A lone histidine stands out at the binding site of this target, the co-chaperone DjlA N-terminal domain-containing protein from a Myxococcales bacterium. Around it lie methionines, a valine and, farther along, an acidic helix and loop. All structures and binding effects here are inferred by computation, not observed.

Target: MTEPKAELTKLLTSIFADGIVDVSEHKALTAYRDHTVLSEADVQQVFTSFLENKFDEAMADGKISVQERLLIANIVRELKFPETAVPVHVRMMLQD

Starting binder, a 94-residue minibinder: SERRHKAFRREFGGFVEDLRKRRGEKNERIRKLRNKVIGIYQAIDIAFNKLFAVEREGRGEERRRKLLALRAILVELFAQFADASVALKEALAQ

Computed backbone of the complex, before any changes:
């Protein structure tokens, strides 16, 4: 993982730690994107990897809780995932 | 469709239940594959339940469209389940 990708991942981890993204966190993400050396494709790849890692963590117990589904739904919404970028099994789990 | 869902659960339910019991896996590849297989299994279950609801309650062309979409989703999920399960079994055999 490149250093800029690792920095973005740390920012996302901080933003979604509490499950609620406030105005200051939105501004931090926007500011990061304005100054990053990452292409839009690289940013999307980091977003997708972050989503997949959070889903992996949520499945650790063999079941996904309501709270974990809400976190994952929040990630999809707040990072504005194109529908096609969300894996089909994740999309089905969020529609439950 | 309920017959197919029951057959799927009968064939793979024990396998997935054994995976659920394998908590705390330290090998990252095996852990991610385990979690993926479990997740796809649950997604298949959800897709079947949605399919059954549309079969019972849907009407007209909207019913037909929803059934076609859900069947396409199930085909994709079955393929992903098979691929992930094979990859997991290979990783466990090492």
């Amino acid at each position: 993982m490149t250093e800029p990708k690792a920095e973005l991942t740390k920012l996302l981890t901080s933003i979604f730690a509490d499950g609620i993204v406030d105005v200051s966190e939105h501004k931090a993400l926007t500011a990061y994107r304005d100054h990053t050396v990452l292409s839009e494709a690289d940013v999307q790849q980091v977003f997708t990897s972050f989503l997949e890692n959070k889903f992996d963590e949520a499945m650790a117990d063999g079941k996904i809780s309501v709270q974990e589904r809400l976190l994952i739904a929040n990630i999809v919404r707040e990072l504005k995932f194109p529908e096609t970028a969300v894996p089909v099994h994740v999309r089905m789990m969020l529609q439950d | 469709s309920e017959r197919r869902h029951k057959a799927f659960r009968r064939e793979f339910g024990g396998f997935v239940e054994d995976l659920r019991k394998r908590r705390g896996e330290k090998n990252e590849r095996i852990r991610k594959l385990r979690n993926k297989v479990i997740g796809i299994y649950q997604a298949i279950d959800i897709a079947f339940n949605k399919l059954f609801a549309v079969e019972r309650e849907g009407r007209g062309e909207e019913r037909r469209r929803k059934l076609l979409a859900l069947r396409a989703i199930l085909v994709e999920l079955f393929a992903q389940f098979a691929d992930a399960s094979v990859a997991l079994k290979e990783a466990l055999a090492q």

The histidine is the target's His89. Every swap is made in the binder, and the partners it touches belong to the target. Each candidate is compared with the baseline, the best design so far, initially the starting binder.

## Candidate 1

Q: Binder loop residue Arg23 grazes Ala60 and Asp61. Lys32, in helix 2, hydrogen-bonds to Asn53 and leans on Asp56; Leu77, in helix 3, meets Val88 and His89. Does R23Q/K32P/L77V hold the target more firmly than the baseline?

A: No, less firmly, the prediction says. Gln23 rests against Asp61, but Pro32 loses Asn53 and Val77 loses His89. Proline may also strain the helix.

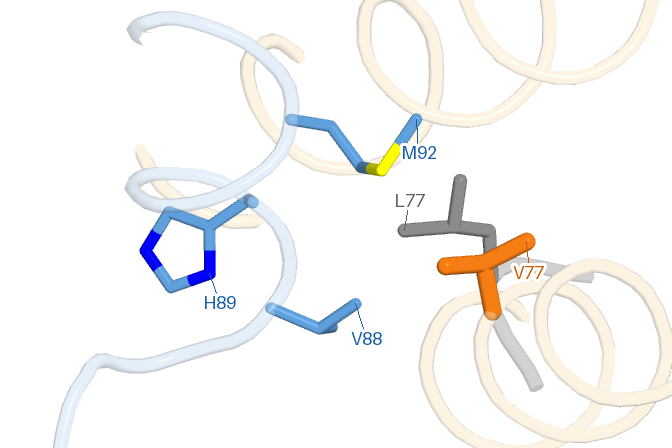
L77V near Val88, His89 and Met92, with the old side chain gray, the new one orange and target residues blue. Only one of the repeated predictions is pictured each time, with dashes for its possible hydrogen bonds; a bond that most other predictions lack is treated as absent in the text.

## Candidate 2

Q: Besides Lys32, helix 2 carries Ile38, against the target's Met59 and Gly62, and Lys50, against Met92 and Gln95. Does K32L/I38Y/K50S affect binding at all?

A: Yes, predicted binding weakens greatly, and no reliable bound arrangement emerges. Leucine cannot hydrogen-bond to Asn53, tyrosine may crowd the target's loop, and serine has little reach.

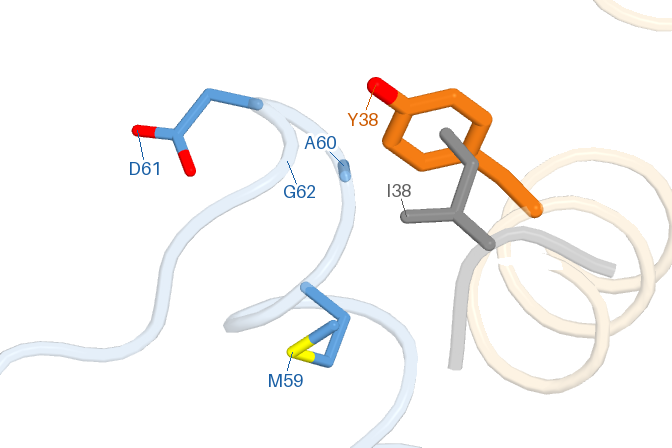
I38Y near the target's Met59, Ala60, Asp61 and Gly62.

## Candidate 3

Q: Along helix 2, Ile38 meets Met59 and Gly62, Ile40 meets His89, and Ala47 brushes Met92. Is I38L/I40N/A47N tolerated without loss of affinity?

A: No, much predicted affinity is lost, and the binder's placement is uncertain. Polar asparagines plausibly suit this largely nonpolar face poorly.

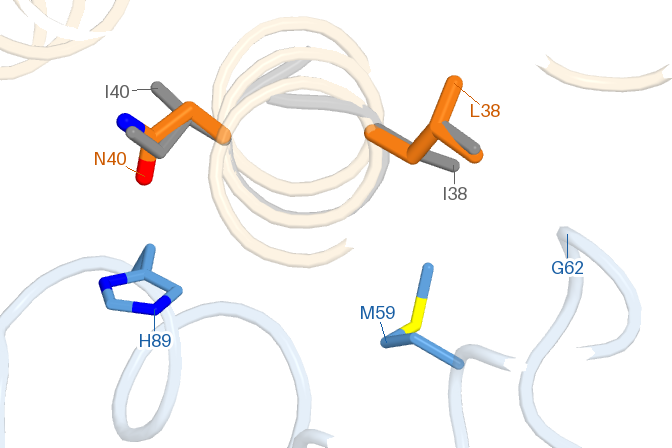
I38L/I40N overlaid on the baseline pose, near Met59, Gly62 and His89.

## Candidate 4

Q: Binder Asn35, in helix 2, hydrogen-bonds to Asp56's side chain and backbone and touches Met59. Does N35Y give a firmer hold?

A: No, a far looser one is predicted, with no dependable pose. This single swap suggests that a compact amide fits here, whereas a bulky ring cannot reproduce its bonds.

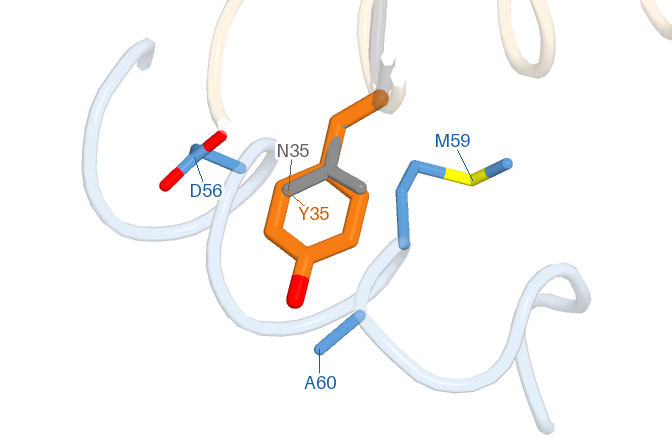
N35Y overlaid on the baseline pose, near Asp56, Met59 and Ala60.

## Candidate 5

Q: Binder Ile38 covers Met59, while Ala47 and Lys50 border Met92. Does I38V/A47L/K50E do anything to binding?

A: Yes, computed binding drops sharply, leaving the pose unresolved. Valine offers less surface, leucine needs more room, and glutamate may repel the target's Asp96; their effects cannot be separated.

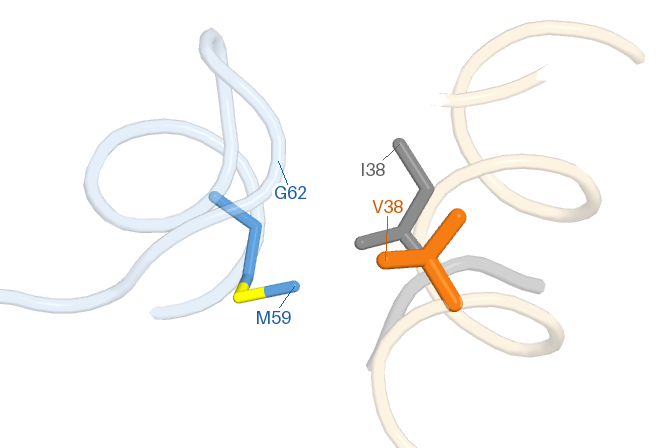
I38V near the target's Met59 and Gly62.

## Candidate 6

Q: Binder Arg20, in helix 1, and Arg34, in helix 2, hydrogen-bond to the backbone of Gly62 and Ala60, respectively. Ile46, also in helix 2, meets Met92, Met93 and Asp96. Is R20K/R34N/I46F tolerated?

A: No, expected affinity falls steeply, without a trustworthy pose. Shorter side chains may miss the target's loop, and phenylalanine may jam against the methionines.

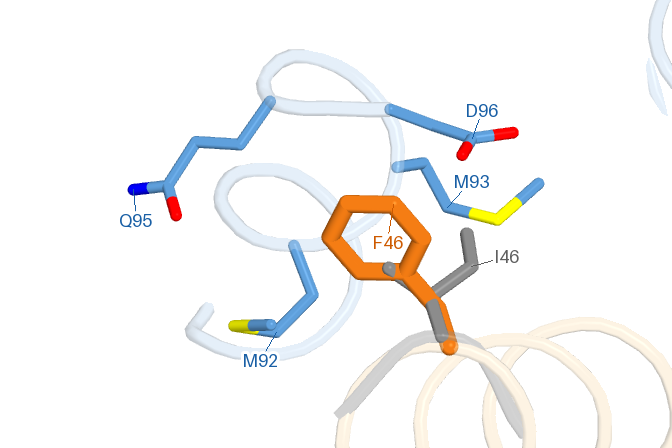
I46F overlaid on the baseline pose, near Met92, Met93, Gln95 and Asp96.

## Candidate 7

Q: Binder Lys36, in helix 2, has no lasting target contact. Does K36L leave the target more firmly bound?

A: Yes, more firmly, by prediction. Leu36 settles against His89, probably because a nonpolar side chain covers the ring better than a flexible, charged one. K36L joins the baseline.

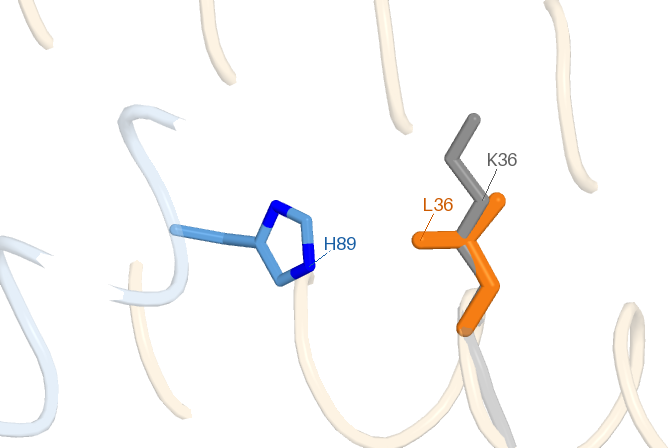
K36L beside the target's His89.

## Candidate 8

Q: Binder Arg20 holds Gly62, Ile46 meets Met92 and Met93, and Lys50 now also hydrogen-bonds to Gln95's backbone. Does R20Q/I46S/K50Y change binding?

A: Yes, modelled binding weakens severely, and the pose is unclear. Serine probably leaves the methionines exposed, while the other swaps may sacrifice backbone bonds.

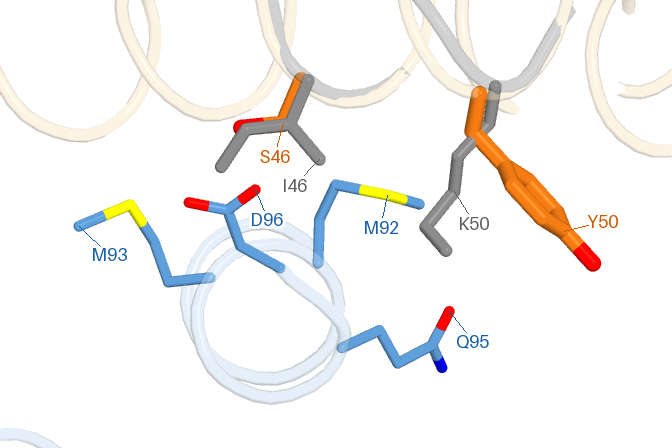
I46S/K50Y overlaid on the baseline pose, near Met92, Met93, Gln95 and Asp96.

## Candidate 9

Q: Binder Arg20 and Ile38 flank Gly62, and Gln42, in helix 2, touches Met93. Does affinity survive R20M/I38Y/Q42E?

A: No, the predicted loss is large, with no convincing placement. Methionine cannot donate arginine's hydrogen bond, tyrosine adds bulk, and glutamate may put charge against a nonpolar surface.

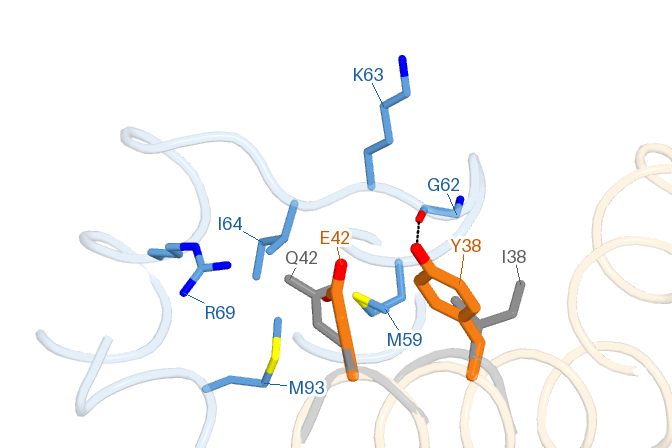
I38Y/Q42E near the target's Met59, Gly62, Ile64 and Met93.

## Candidate 10

Q: Binder Arg23 touches Asp61, Asn35 bonds to Asp56, and Ile73, in helix 3, meets Val88 and Met92. Does R23Y/N35R/I73W tighten the hold?

A: No, the computed hold is much looser and the pose unreliable. Arginine might seem suited to Asp56 but, like tyrosine earlier, may be too large at 35. The other swaps could contribute too.

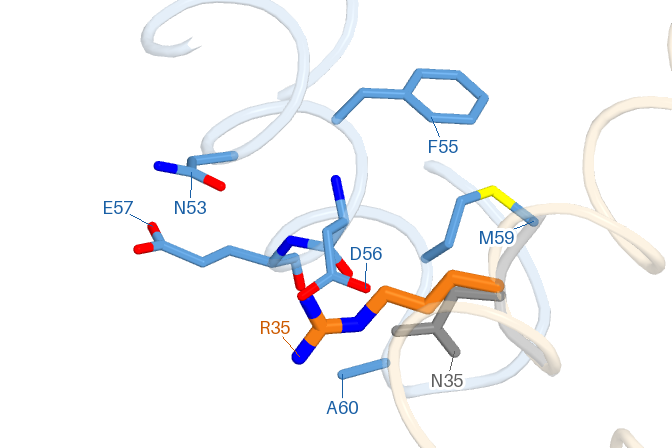
N35R overlaid on the baseline pose, near Asn53, Asp56 and Met59.

## Candidate 11

Q: Binder Lys32 meets Asn53 and Asp56, Gln42 meets Met93, and Lys50 meets Met92 and Gln95. Does K32E/Q42E/K50R matter to binding?

A: Yes, predicted binding is far weaker, with no settled arrangement. The added glutamates are plausible culprits, since the target's site is already acidic.

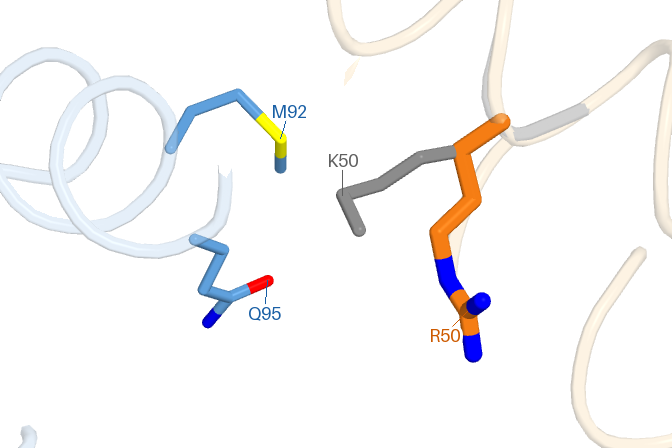
K50R near the target's Met92 and Gln95.

## Candidate 12

Q: Binder Ala47 and Ile73 border Met92, while Ile73 and its helix 3 neighbour Glu76 touch Val88. Is A47M/I73V/E76F tolerated?

A: No, modelled affinity suffers badly, and the pose is in doubt. Redistributing bulk may spoil the fit around Val88 and Met92, though no contacts confirm this.

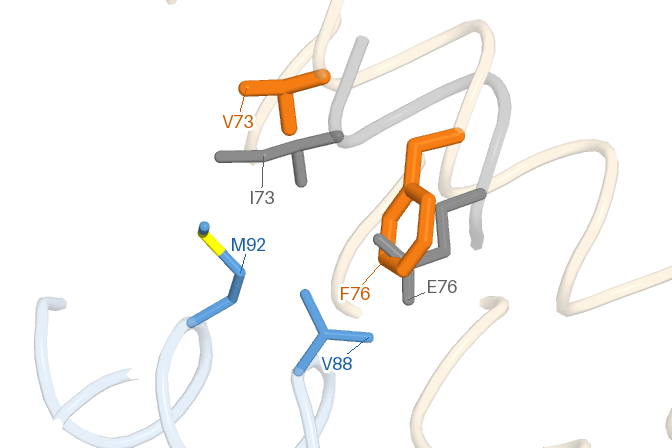
I73V/E76F near the target's Val88 and Met92.

## Candidate 13

Q: Binder Arg20 holds Gly62, Gln42 touches Met93, and Ala43, in helix 2, sits against His89 and Met92. Does R20E/Q42H/A43V bind more firmly?

A: No, far less firmly in the prediction. Glu20 loses its backbone bond, and His42 trades Met93 for a bond to Gly62. Val43 keeps alanine's partners, but Ile38 loses Met59 and Ile46 loses Met92. Perhaps valine props the helix away, a cost that a new bond from binder Gln80 to His89 cannot offset.

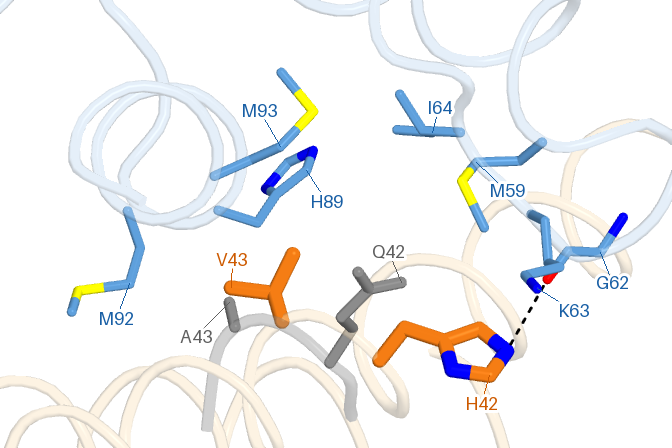
Q42H/A43V near the target's Gly62, His89, Met92 and Met93.

## Candidate 14

Q: Binder Gln42 touches Met93, Lys50 bonds to Gln95, and Gln80, in helix 3, skims Val88 and His89. Does Q42M/K50L/Q80E alter binding?

A: Yes, expected binding weakens greatly, with no credible pose. Leucine cannot keep lysine's hydrogen bond and glutamate adds negative charge, but no swap is isolated.

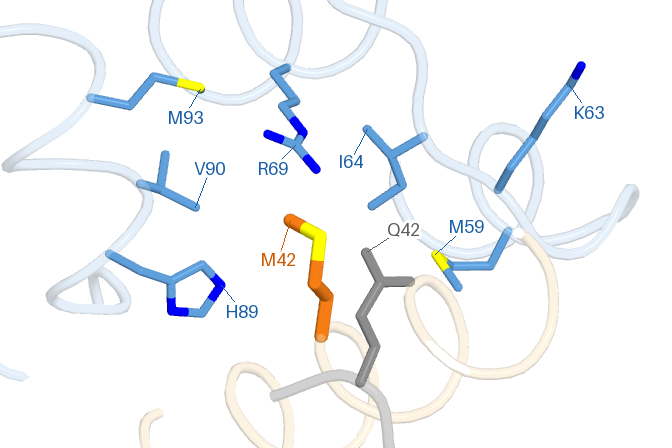
Q42M near the target's Met59, Ile64, His89 and Met93.

## Candidate 15

Q: Binder Lys32 meets Asn53 and Asp56, Gln42 touches Met93, and Lys66, in helix 3, has no stable partner. Is K32R/Q42M/K66R tolerated?

A: Yes, and predicted affinity even improves. Arg32 keeps lysine's contacts, Arg66 stays unengaged, and Met42 spans Met59 and Met93. That nonpolar bridge may explain the gain, though it is not tested alone; the previous loss probably involved Q42M's companions. All three swaps join the baseline.

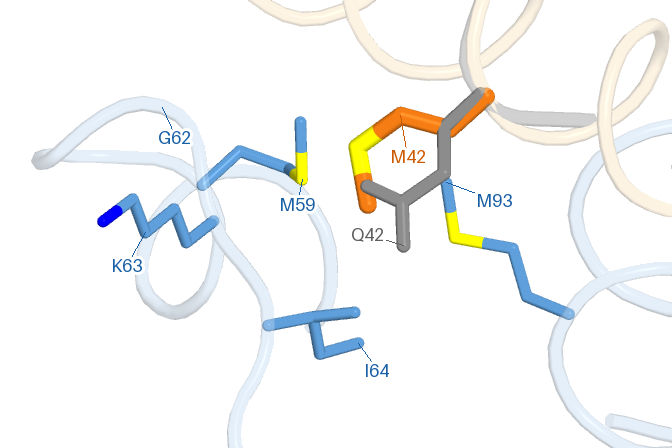
Q42M near the target's Met59, Gly62, Ile64 and Met93.

## Candidate 16

Q: Binder Glu90, in helix 3, makes no persistent target contact. Does E90R give a firmer hold?

A: No, the predicted hold is about as firm. Arg90 also finds no partner, so the charge reversal is probably too remote to matter. The baseline stands.

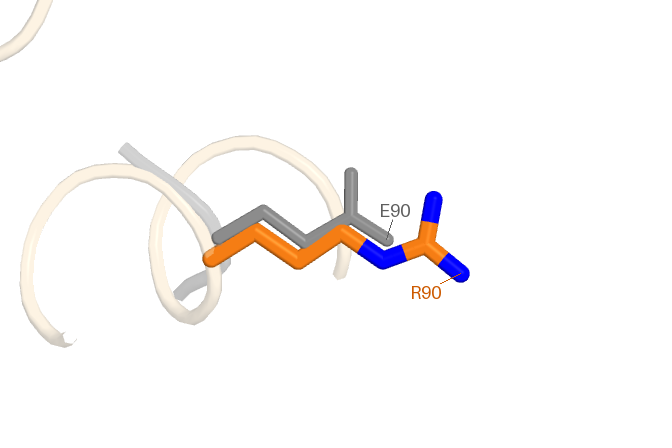
E90R, with no target residue close enough to draw.

## Candidate 17

Q: Binder Arg23 grazes Ala60 and Asp61. In helix 2, Arg31 forms a salt bridge with Asp56, and Gly39 lightly meets Phe55, Met59, His89 and Met93. Does R23Y/R31K/G39S affect binding?

A: Yes, computed binding weakens greatly. Tyr23 and Lys31 disengage. Ser39 presses on Phe55 and Met59, while Asn35 loses its Asp56 bonds and Met42 loses Met59. Even serine may wedge this close approach open.

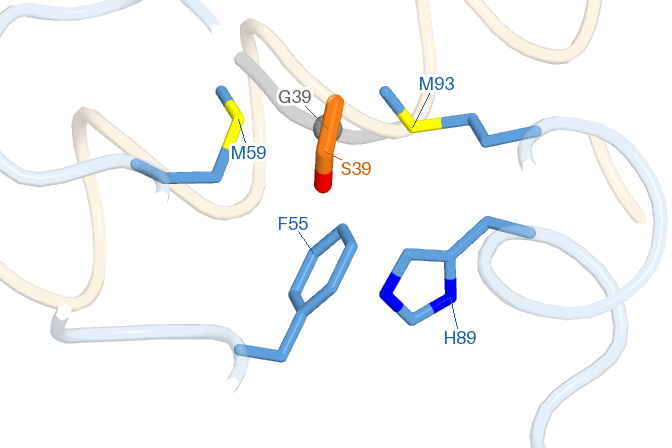
G39S near the target's Phe55, Met59, His89 and Met93.

## Candidate 18

Q: Binder Arg23 has only glancing contact with Ala60 and Asp61. Is R23E tolerated?

A: No, predicted affinity plunges and the pose becomes uncertain. Such slight contact hardly explains this, but charge might: glutamate could repel Asp61, and every replacement tried here removes arginine's positive charge.

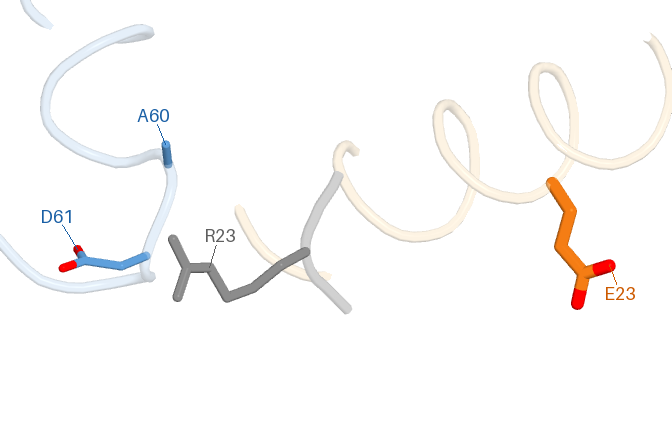
R23E overlaid on the baseline pose, near Ala60 and Asp61.

## The resulting design

The best design is candidate 15, carrying K32R/K36L/Q42M/K66R. It is predicted to bind far better than the start, with a confidently modelled interface.

Final binder: SERRHKAFRREFGGFVEDLRKRRGEKNERIRRLRNLVIGIYMAIDIAFNKLFAVEREGRGEERRRRLLALRAILVELFAQFADASVALKEALAQ

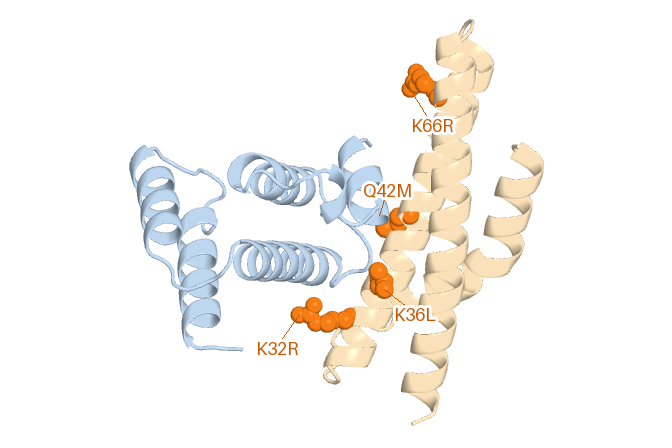
The final complex, with the target pale blue, the binder pale orange and side chains that differ from the start as orange spheres.

## What this target wants

The predictions favor a nonpolar face on binder helix 2. Leu36 and Ile40 cover the target's His89, while Ile38, Met42 and Ile46 cover its methionines. Small Gly39 and Ala43 appear to allow a close approach, and Ile73, Glu76 and Leu77 add support around Val88 and Met92.

At the rim, they favor hydrogen-bond donors and positive charge: compact Asn35 and basic Arg31 and Arg32 around the target's Asp56, Arg20, Arg23 and Arg34 along its loop, and Lys50 at Gln95.

They disfavor a bulky residue at binder position 35 and an acid at 23, each tested alone. Less certainly, because those swaps come in groups, they disfavor acids elsewhere in the interface, polar replacements for the isoleucines and added bulk where the fit is already close.